Client: My target is a bacterial TIGR04076 family protein: MKSDLVIEVVAIRGCCPVYKKGFVFRIKQGYKLVADAPICMHSLLSLAPYYASLSRGVSPGELRLAGPDGAAYVQCLDPQEITGGGTVTFRITREEAGEGVKP

My starting design is an 85-residue minibinder: SLRADLIRIYNDHKRLIYLAFVVSEAFASGGPKRETKRQARRVIRRIRRFRRFAKKFDPRFARDARRQMREVKALLRYILFLLNQ

Predicted starting complex, target first:
């Protein structure tokens, strides 16, 4: 059984040309990326190792990603010493899938 | 130079994340256990070499990349644990 992942930008250190703090997007059914605004390709790389396991119920703690609230935290790192870019921190939570439309 | 070394750390960091993704997808999709375990062990060894190299540098990115690779290694070790059951 797969959960939907809710991915929220909770912190930005430095500059991010794509995200604002508070932006939310989802990975639905363990594979479908759903967003209302542009997504940074570098952040997809940072999320890529974890989304399948998190969608399948693997605990954030088992992956060494847990914050104090029990949610998973993943950072998209940028070498700002070279590029002037920033670091984005995502909080990832799970919500129940299957709010499908009934016939 | 320091700049060139940071670029190398950045590129190696991204490559290791990609390789960890490949292992994670193979595991999640039920791919061949023996090959998935072999790939996980190979990436863990590369993560260890990366962390030793990046340890030589003090900029925040290098320290953060080292720390994040510990988390990626933990994922791969957890996958190995599950495959060995």
């Amino acid at each position: 059984m797969k959960s939907d992942l809710v991915i929220e930008v909770v912190a930005i250190r430095g500059c991010c040309p794509v995200y604002k703090k508070g932006f939310v997007f989802r990975i639905k059914q363990g594979y479908k990326l759903v967003a209302d605004a542009p997504i940074c390709m570098h952040s997809l790389l940072s999320l890529a190792p974890y989304y399948a396991s998190l969608s399948r119920g693997v605990s954030p703690g088992e992956l060494r990603l847990a914050g104090p609230d029990g949610a998973a935290y993943v950072q998209c790192l940028d070498p700002q010493e070279i590029t002037g870019g920033g670091t984005v921190t995502f909080r990832i939570t799970r919500e129940e899938a299957g709010e499908g439309v009934k016939p | 130079s320091l700049r060139a070394d940071l670029i190398r750390i950045y590129n190696d960091h991204k490559r290791l994340i990609y390789l960890a993704f490949v292992v994670s997808e193979a595991f999640a999709s039920g791919g061949p256990k023996r090959e998935t375990k072999r790939q996980a062990r190979r990436v863990i060894r590369r993560i260890r070499r990366f962390r030793r190299f990046a340890k030589k540098f003090d900029p925040r990115f290098a320290r953060d990349a080292r720390r994040q690779m510990r988390e990626v290694k933990a994922l791969l070790r957890y996958i190995l644990f599950l495959l060995n059951q």

Where does it sit?

Consultant: The binder's first helix lies along target Leu45, Ala48 and Pro49 and reaches Pro79 and Ile82. Its third helix meets target Arg13, the stretch from Gln75 to Glu81, and a patch from Val58 to Leu65. All the structures here are computed, and each effect is judged from the modelled interface rather than measured.

Client: What about a binder with glutamate in place of His13 and glutamine in place of Lys14?

Consultant: His13 grazes target Leu77, and Lys14 rests on target Leu45. The predicted effect is negative, so the start remains our working design. The mutant has no reliable placement on the target, leaving no contacts to explain the result or single out either change.

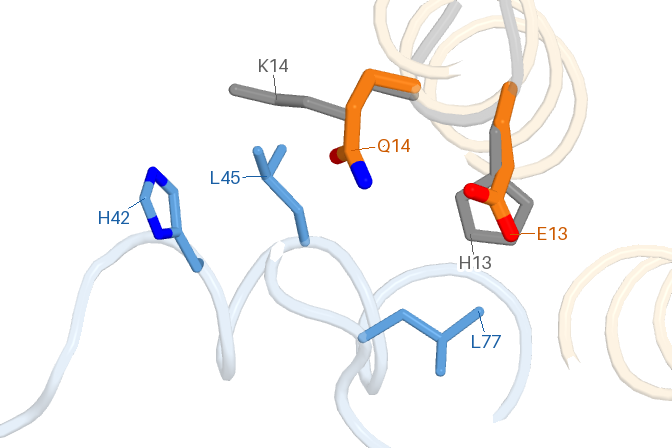
Glutamate in place of His13 and glutamine in place of Lys14, with old side chains gray, new ones orange, and target His42, Leu45 and Leu77 blue. Here and below, any dashes link polar atoms that lie close in one sampled model; a bond that most other predictions lack is treated as absent in the text.

Client: And phenylalanine in place of Leu6, with leucine in place of Tyr78?

Consultant: Leu6 touches target Ile82, while Tyr78 lies against target Val58 and Glu62. This pair has a negative predicted effect. How the mutant docks is uncertain, and either change could be responsible.

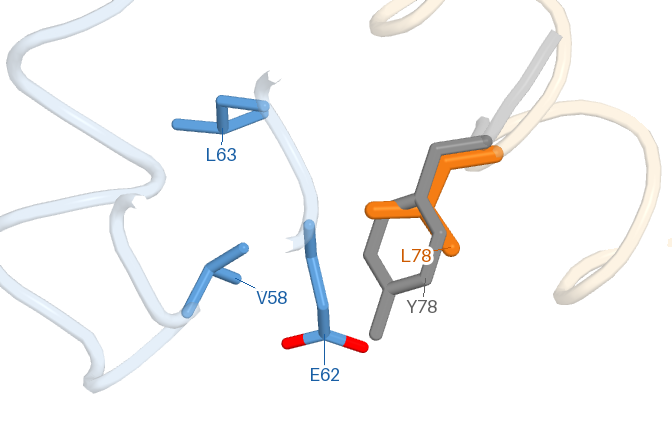
Leucine in place of Tyr78, near target Val58, Glu62 and Leu63.

Client: What does phenylalanine in place of Ser24 do?

Consultant: Ser24 sits against target Pro49 and hydrogen-bonds to its backbone. The predicted effect is negative, and no dependable arrangement emerges. Perhaps the ring is too bulky for a spot so close to the target.

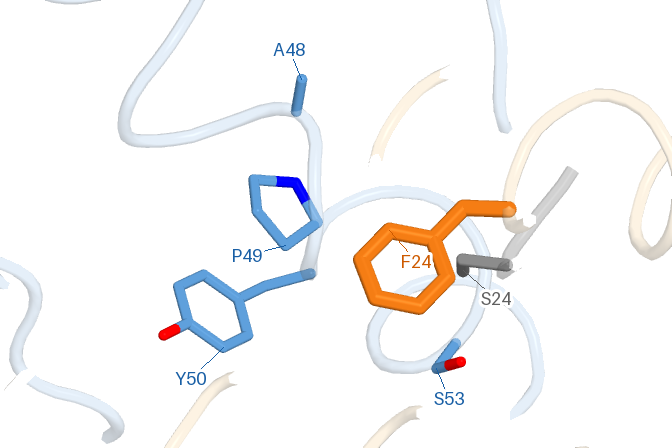
Phenylalanine in place of Ser24, with target Ala48, Pro49, Tyr50 and Ser53.

Client: How about arginine in place of Ile7 and glutamine in place of Glu71?

Consultant: Ile7 only brushes target Ile82, and Glu71 leans on target Leu65. The predicted effect is strongly positive, and this mutant becomes the working design. Arg7 settles against Ile82. Gln71 touches target Arg64 and Leu65 and hydrogen-bonds to the Arg64 backbone, while binder Arg3 bonds to the backbone of target Glu81. Unlike glutamate, glutamine can donate a hydrogen bond, which may help, but the two contributions cannot be separated here.

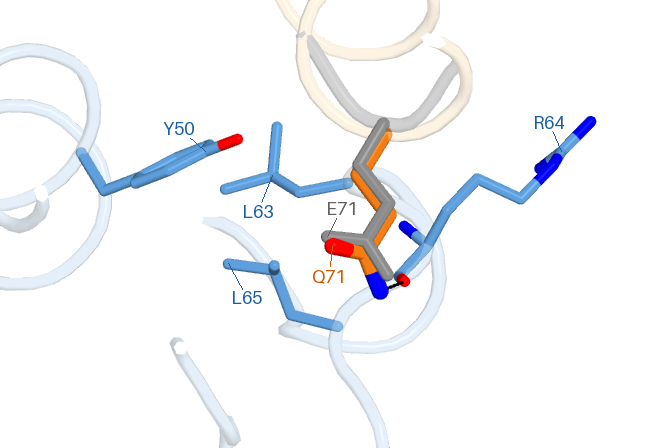
Glutamine in place of Glu71, among target Tyr50, Leu63, Arg64 and Leu65.

Client: And glycine in place of Arg7?

Consultant: That arginine rests on target Ile82. Replacing it has a strongly negative predicted effect, so it stays. Glycine makes no lasting contact, Arg3 loses its hydrogen bond, and binder Arg60 leaves target Arg13 for a salt bridge with target Glu81. A long side chain probably helps cover Ile82, and glycine may also loosen the helix.

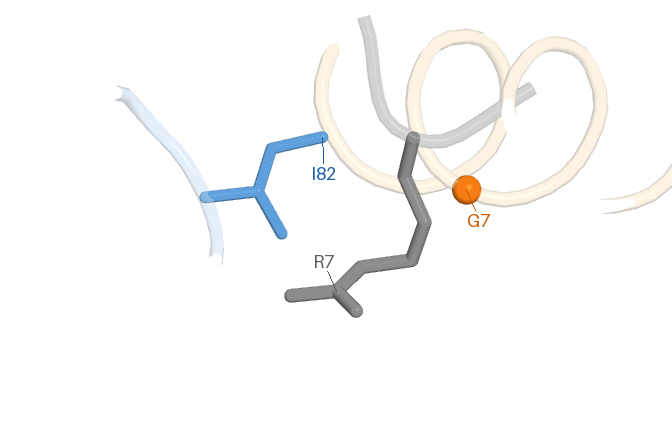
Glycine in place of Arg7, beside target Ile82.

Client: What happens with threonine in place of Asp64?

Consultant: Asp64 forms a salt bridge with target Arg13 and touches target Leu77. Here the predicted effect is strongly negative. Threonine keeps the Leu77 contact but has no charge to pair with Arg13, and binder Arg60 also loses touch with that arginine. The missing salt bridge is the likely cause.

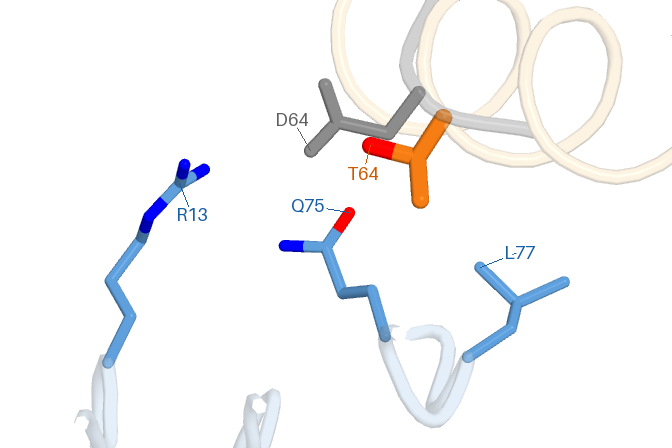
Threonine in place of Asp64, with target Arg13, Gln75 and Leu77.

Client: What about valine in place of Arg7 together with asparagine in place of Phe61?

Consultant: Arg7 meets target Ile82, and Phe61 spans target Leu77, Asp78 and Pro79. The prediction is a large negative effect, with the binder's position unresolved. Both changes shrink side chains that cover the target, so lost packing is plausible, though neither can be blamed alone.

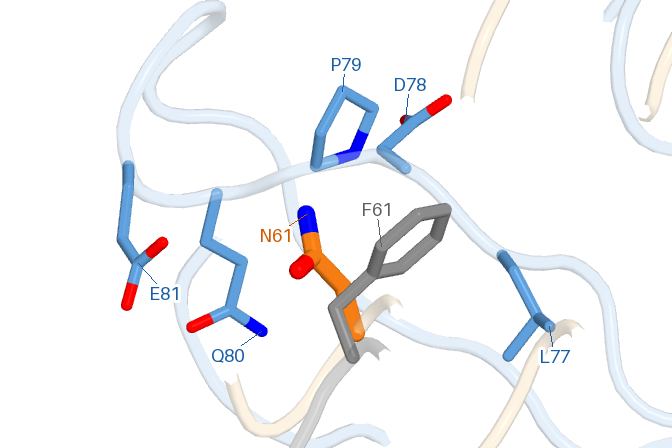
Asparagine in place of Phe61, along target Leu77 through Glu81.

Client: And methionine in place of Arg60, plus phenylalanine in place of Gln68?

Consultant: Arg60 lies against target Arg13 despite their like charges. Gln68 hydrogen-bonds to the backbone of target Gln75 and touches target Leu77. Together the changes have a negative predicted effect. Met60 still meets Arg13, and Phe68 contacts target Ser46 and Leu77 without the hydrogen bond. Losing that bond may outweigh any relief from charge repulsion.

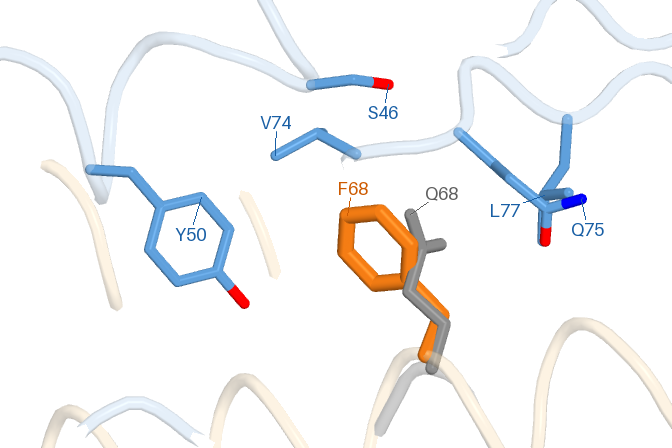
Phenylalanine in place of Gln68, amid target Ser46, Tyr50, Val74, Gln75 and Leu77.

Client: How does tyrosine in place of Asp64 fare?

Consultant: The working design still has aspartate paired with target Arg13 and touching target Leu77. The predicted effect is strongly negative. Tyrosine retains Leu77 and adds a hydrogen bond to the backbone of target Cys76, but gives up the salt bridge. Two quite different neutral replacements fall short, suggesting that the charge matters.

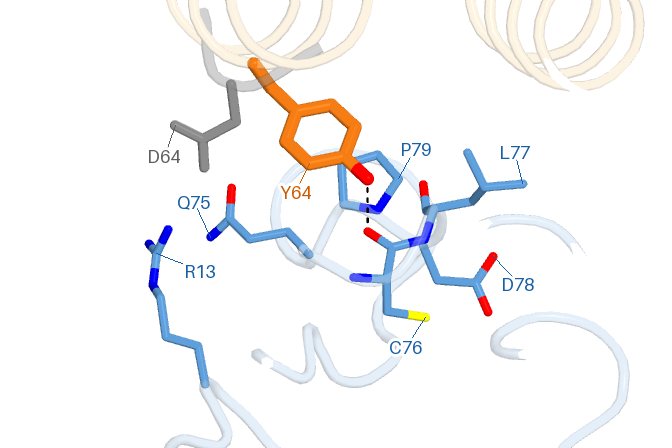
Tyrosine in place of Asp64, with target Arg13 and Gln75 through Pro79.

Client: And leucine in place of Ala20?

Consultant: Alanine's methyl group sits on target Pro49. A strongly negative effect is predicted, without a trustworthy docked structure. As at binder position 24, there may be too little room for a larger side chain.

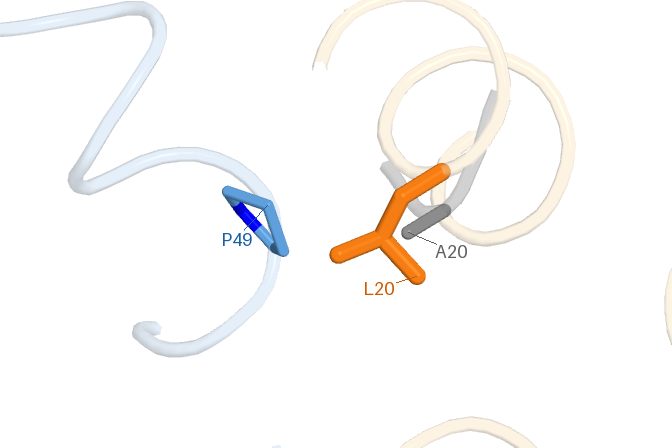
Leucine in place of Ala20, beside target Pro49.

Client: What about tyrosine in place of Lys14?

Consultant: Lys14 lies against target Leu45. The predicted effect comes out negative. Tyrosine keeps that contact and hydrogen-bonds to the backbone of target Leu77. Binder Tyr10 gains a bond to target His42, while binder Arg3 loses its bond to target Glu81. These contacts do not clearly explain the decline.

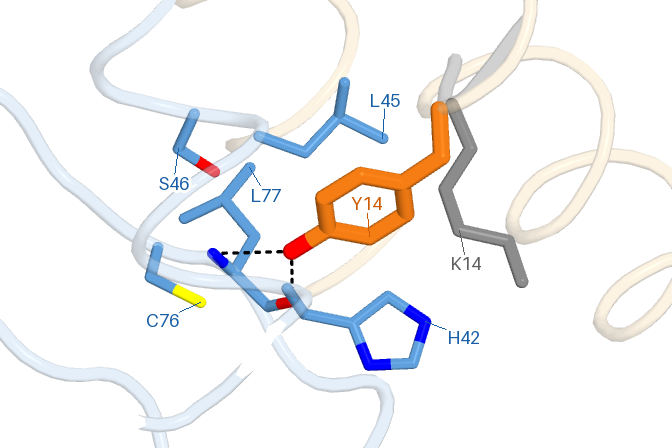
Tyrosine in place of Lys14, near target His42, Leu45, Ser46, Cys76 and Leu77.

Client: How about threonine in place of Ile17 and glutamine in place of Glu25?

Consultant: Ile17 touches target Leu45 and Pro49, and Glu25 rests against target Tyr51, hydrogen-bonding to it. The predicted effect is roughly neutral, so neither change is kept. Thr17 reaches the same two residues and Gln25 preserves the hydrogen bond, which probably explains the tolerance.

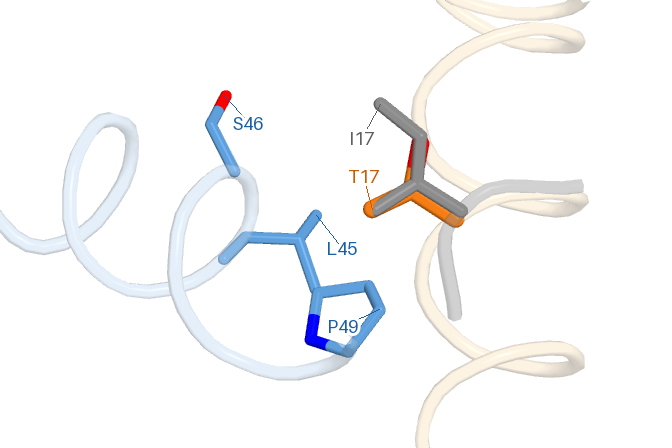
Threonine in place of Ile17, with target Leu45, Ser46 and Pro49.

Client: And valine in place of Tyr78?

Consultant: Tyr78 currently contacts target Val58, Glu62 and Leu63. The predicted effect is positive, and valine joins the working design. It keeps Val58 and Leu63, while binder Arg70 gains contact with target Arg64, and binder Ala74 with target Leu63. The smaller side chain may let the helix settle closer. The earlier leucine mutant also changes position 6, so it is no clean test of that idea.

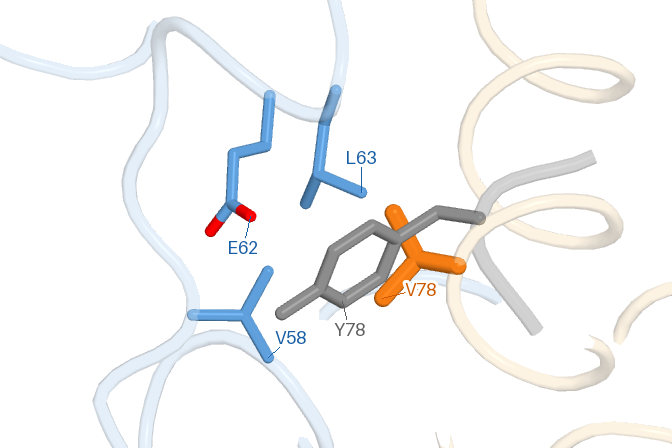
Valine in place of Tyr78, near target Val58, Glu62 and Leu63.

Client: What do leucine in place of Phe21 and aspartate in place of Gln68 do?

Consultant: Phe21 covers target Ala48 and Pro49. Gln68 touches target Gln75 and Leu77, hydrogen-bonding to both the backbone and side chain of Gln75. For this mutant the predicted effect is strongly negative. Leu21 keeps only Ala48 and Asp68 only Leu77. Binder Lys14 and Ile17 also lose target Leu45, and binder Ala20 loses Pro49. The shorter side chains probably sacrifice both packing and hydrogen bonding, in unknown shares.

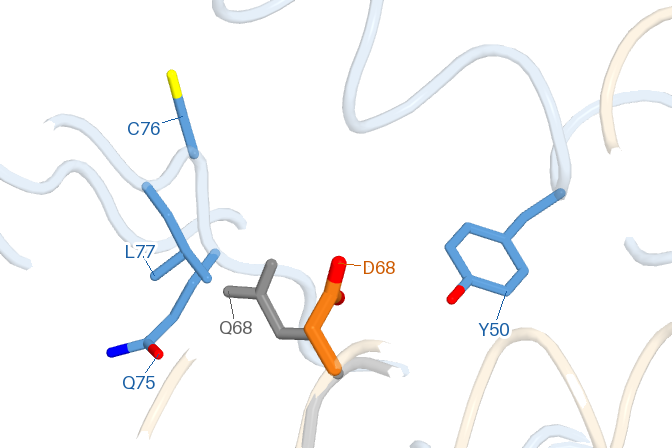
Aspartate in place of Gln68, with target Tyr50, Gln75, Cys76 and Leu77.

Client: And glutamate in place of Leu6?

Consultant: Leu6 leans on target Ile82. The predicted effect is about neutral, and leucine stays. Glutamate finds no steady partner, and a few contacts around target Gln75 and Leu77 shift. Position 6 appears to contribute little.

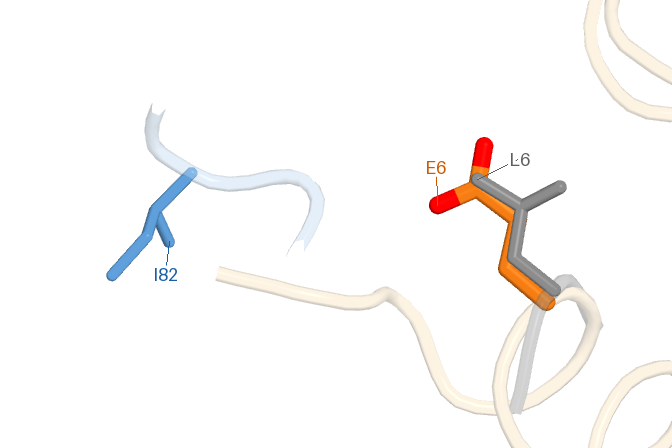
Glutamate in place of Leu6, beside target Ile82.

Client: What about tyrosine in place of Ala28?

Consultant: Ala28 scarcely reaches target Ala52 and Arg56. The change has a positive predicted effect and enters the working design. Tyrosine lies against target Ala52, Ser53 and Arg56 and hydrogen-bonds to Ser53. It seems to fill unused space, enough to offset binder Ser24 losing its hold on target Pro49.

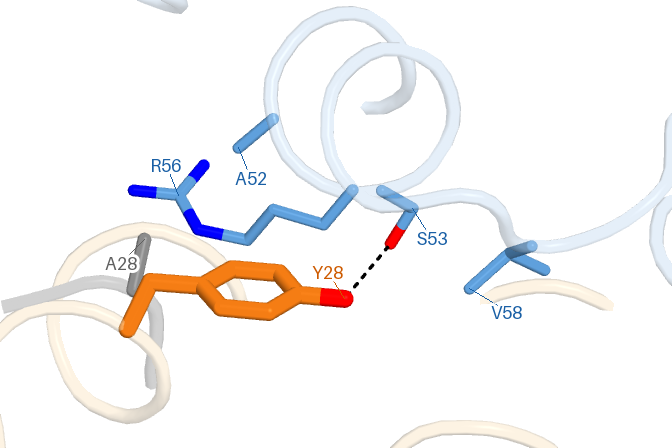
Tyrosine in place of Ala28, among target Ala52, Ser53, Arg56 and Val58.

Client: Which design comes out best overall?

Consultant: The one carrying Arg7, Tyr28, Gln71 and Val78. It is predicted to be far better than the start, with a confidently modelled interface: SLRADLRRIYNDHKRLIYLAFVVSEAFYSGGPKRETKRQARRVIRRIRRFRRFAKKFDPRFARDARRQMRQVKALLRVILFLLNQ

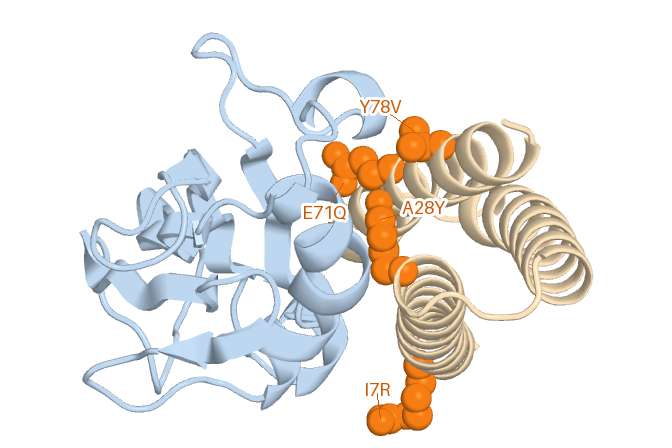
The whole final complex, with the target pale blue, the binder pale orange, and side chains that differ from the start as orange spheres.

Client: So what does this target want from a binder?

Consultant: The predictions favor nonpolar packing flanked by well-placed polar contacts. Binder Ile17, Phe21 and Leu75 gather around target Pro49, while binder Tyr10 and Phe61 cover target Pro79. The clearest preferences are a negative charge at binder position 64, facing target Arg13, and a long side chain such as arginine at 7, over target Ile82. Tyrosine at 28 and compact valine at 78 each help. Hydrogen-bonding glutamines at 68 and 71 and aromatic rings at 21 and 61 also look favorable, though that evidence comes from paired changes. Positions 6, 17 and 25 show some latitude.

The predictions argue against bulk at binder positions 20 and 24, glycine at 7, tyrosine at 14 and neutral replacements at 64. An added hydrogen bond is not enough by itself: tyrosine makes one at 14, 28 and 64, yet is favored only at 28, where the original side chain hardly reaches the target.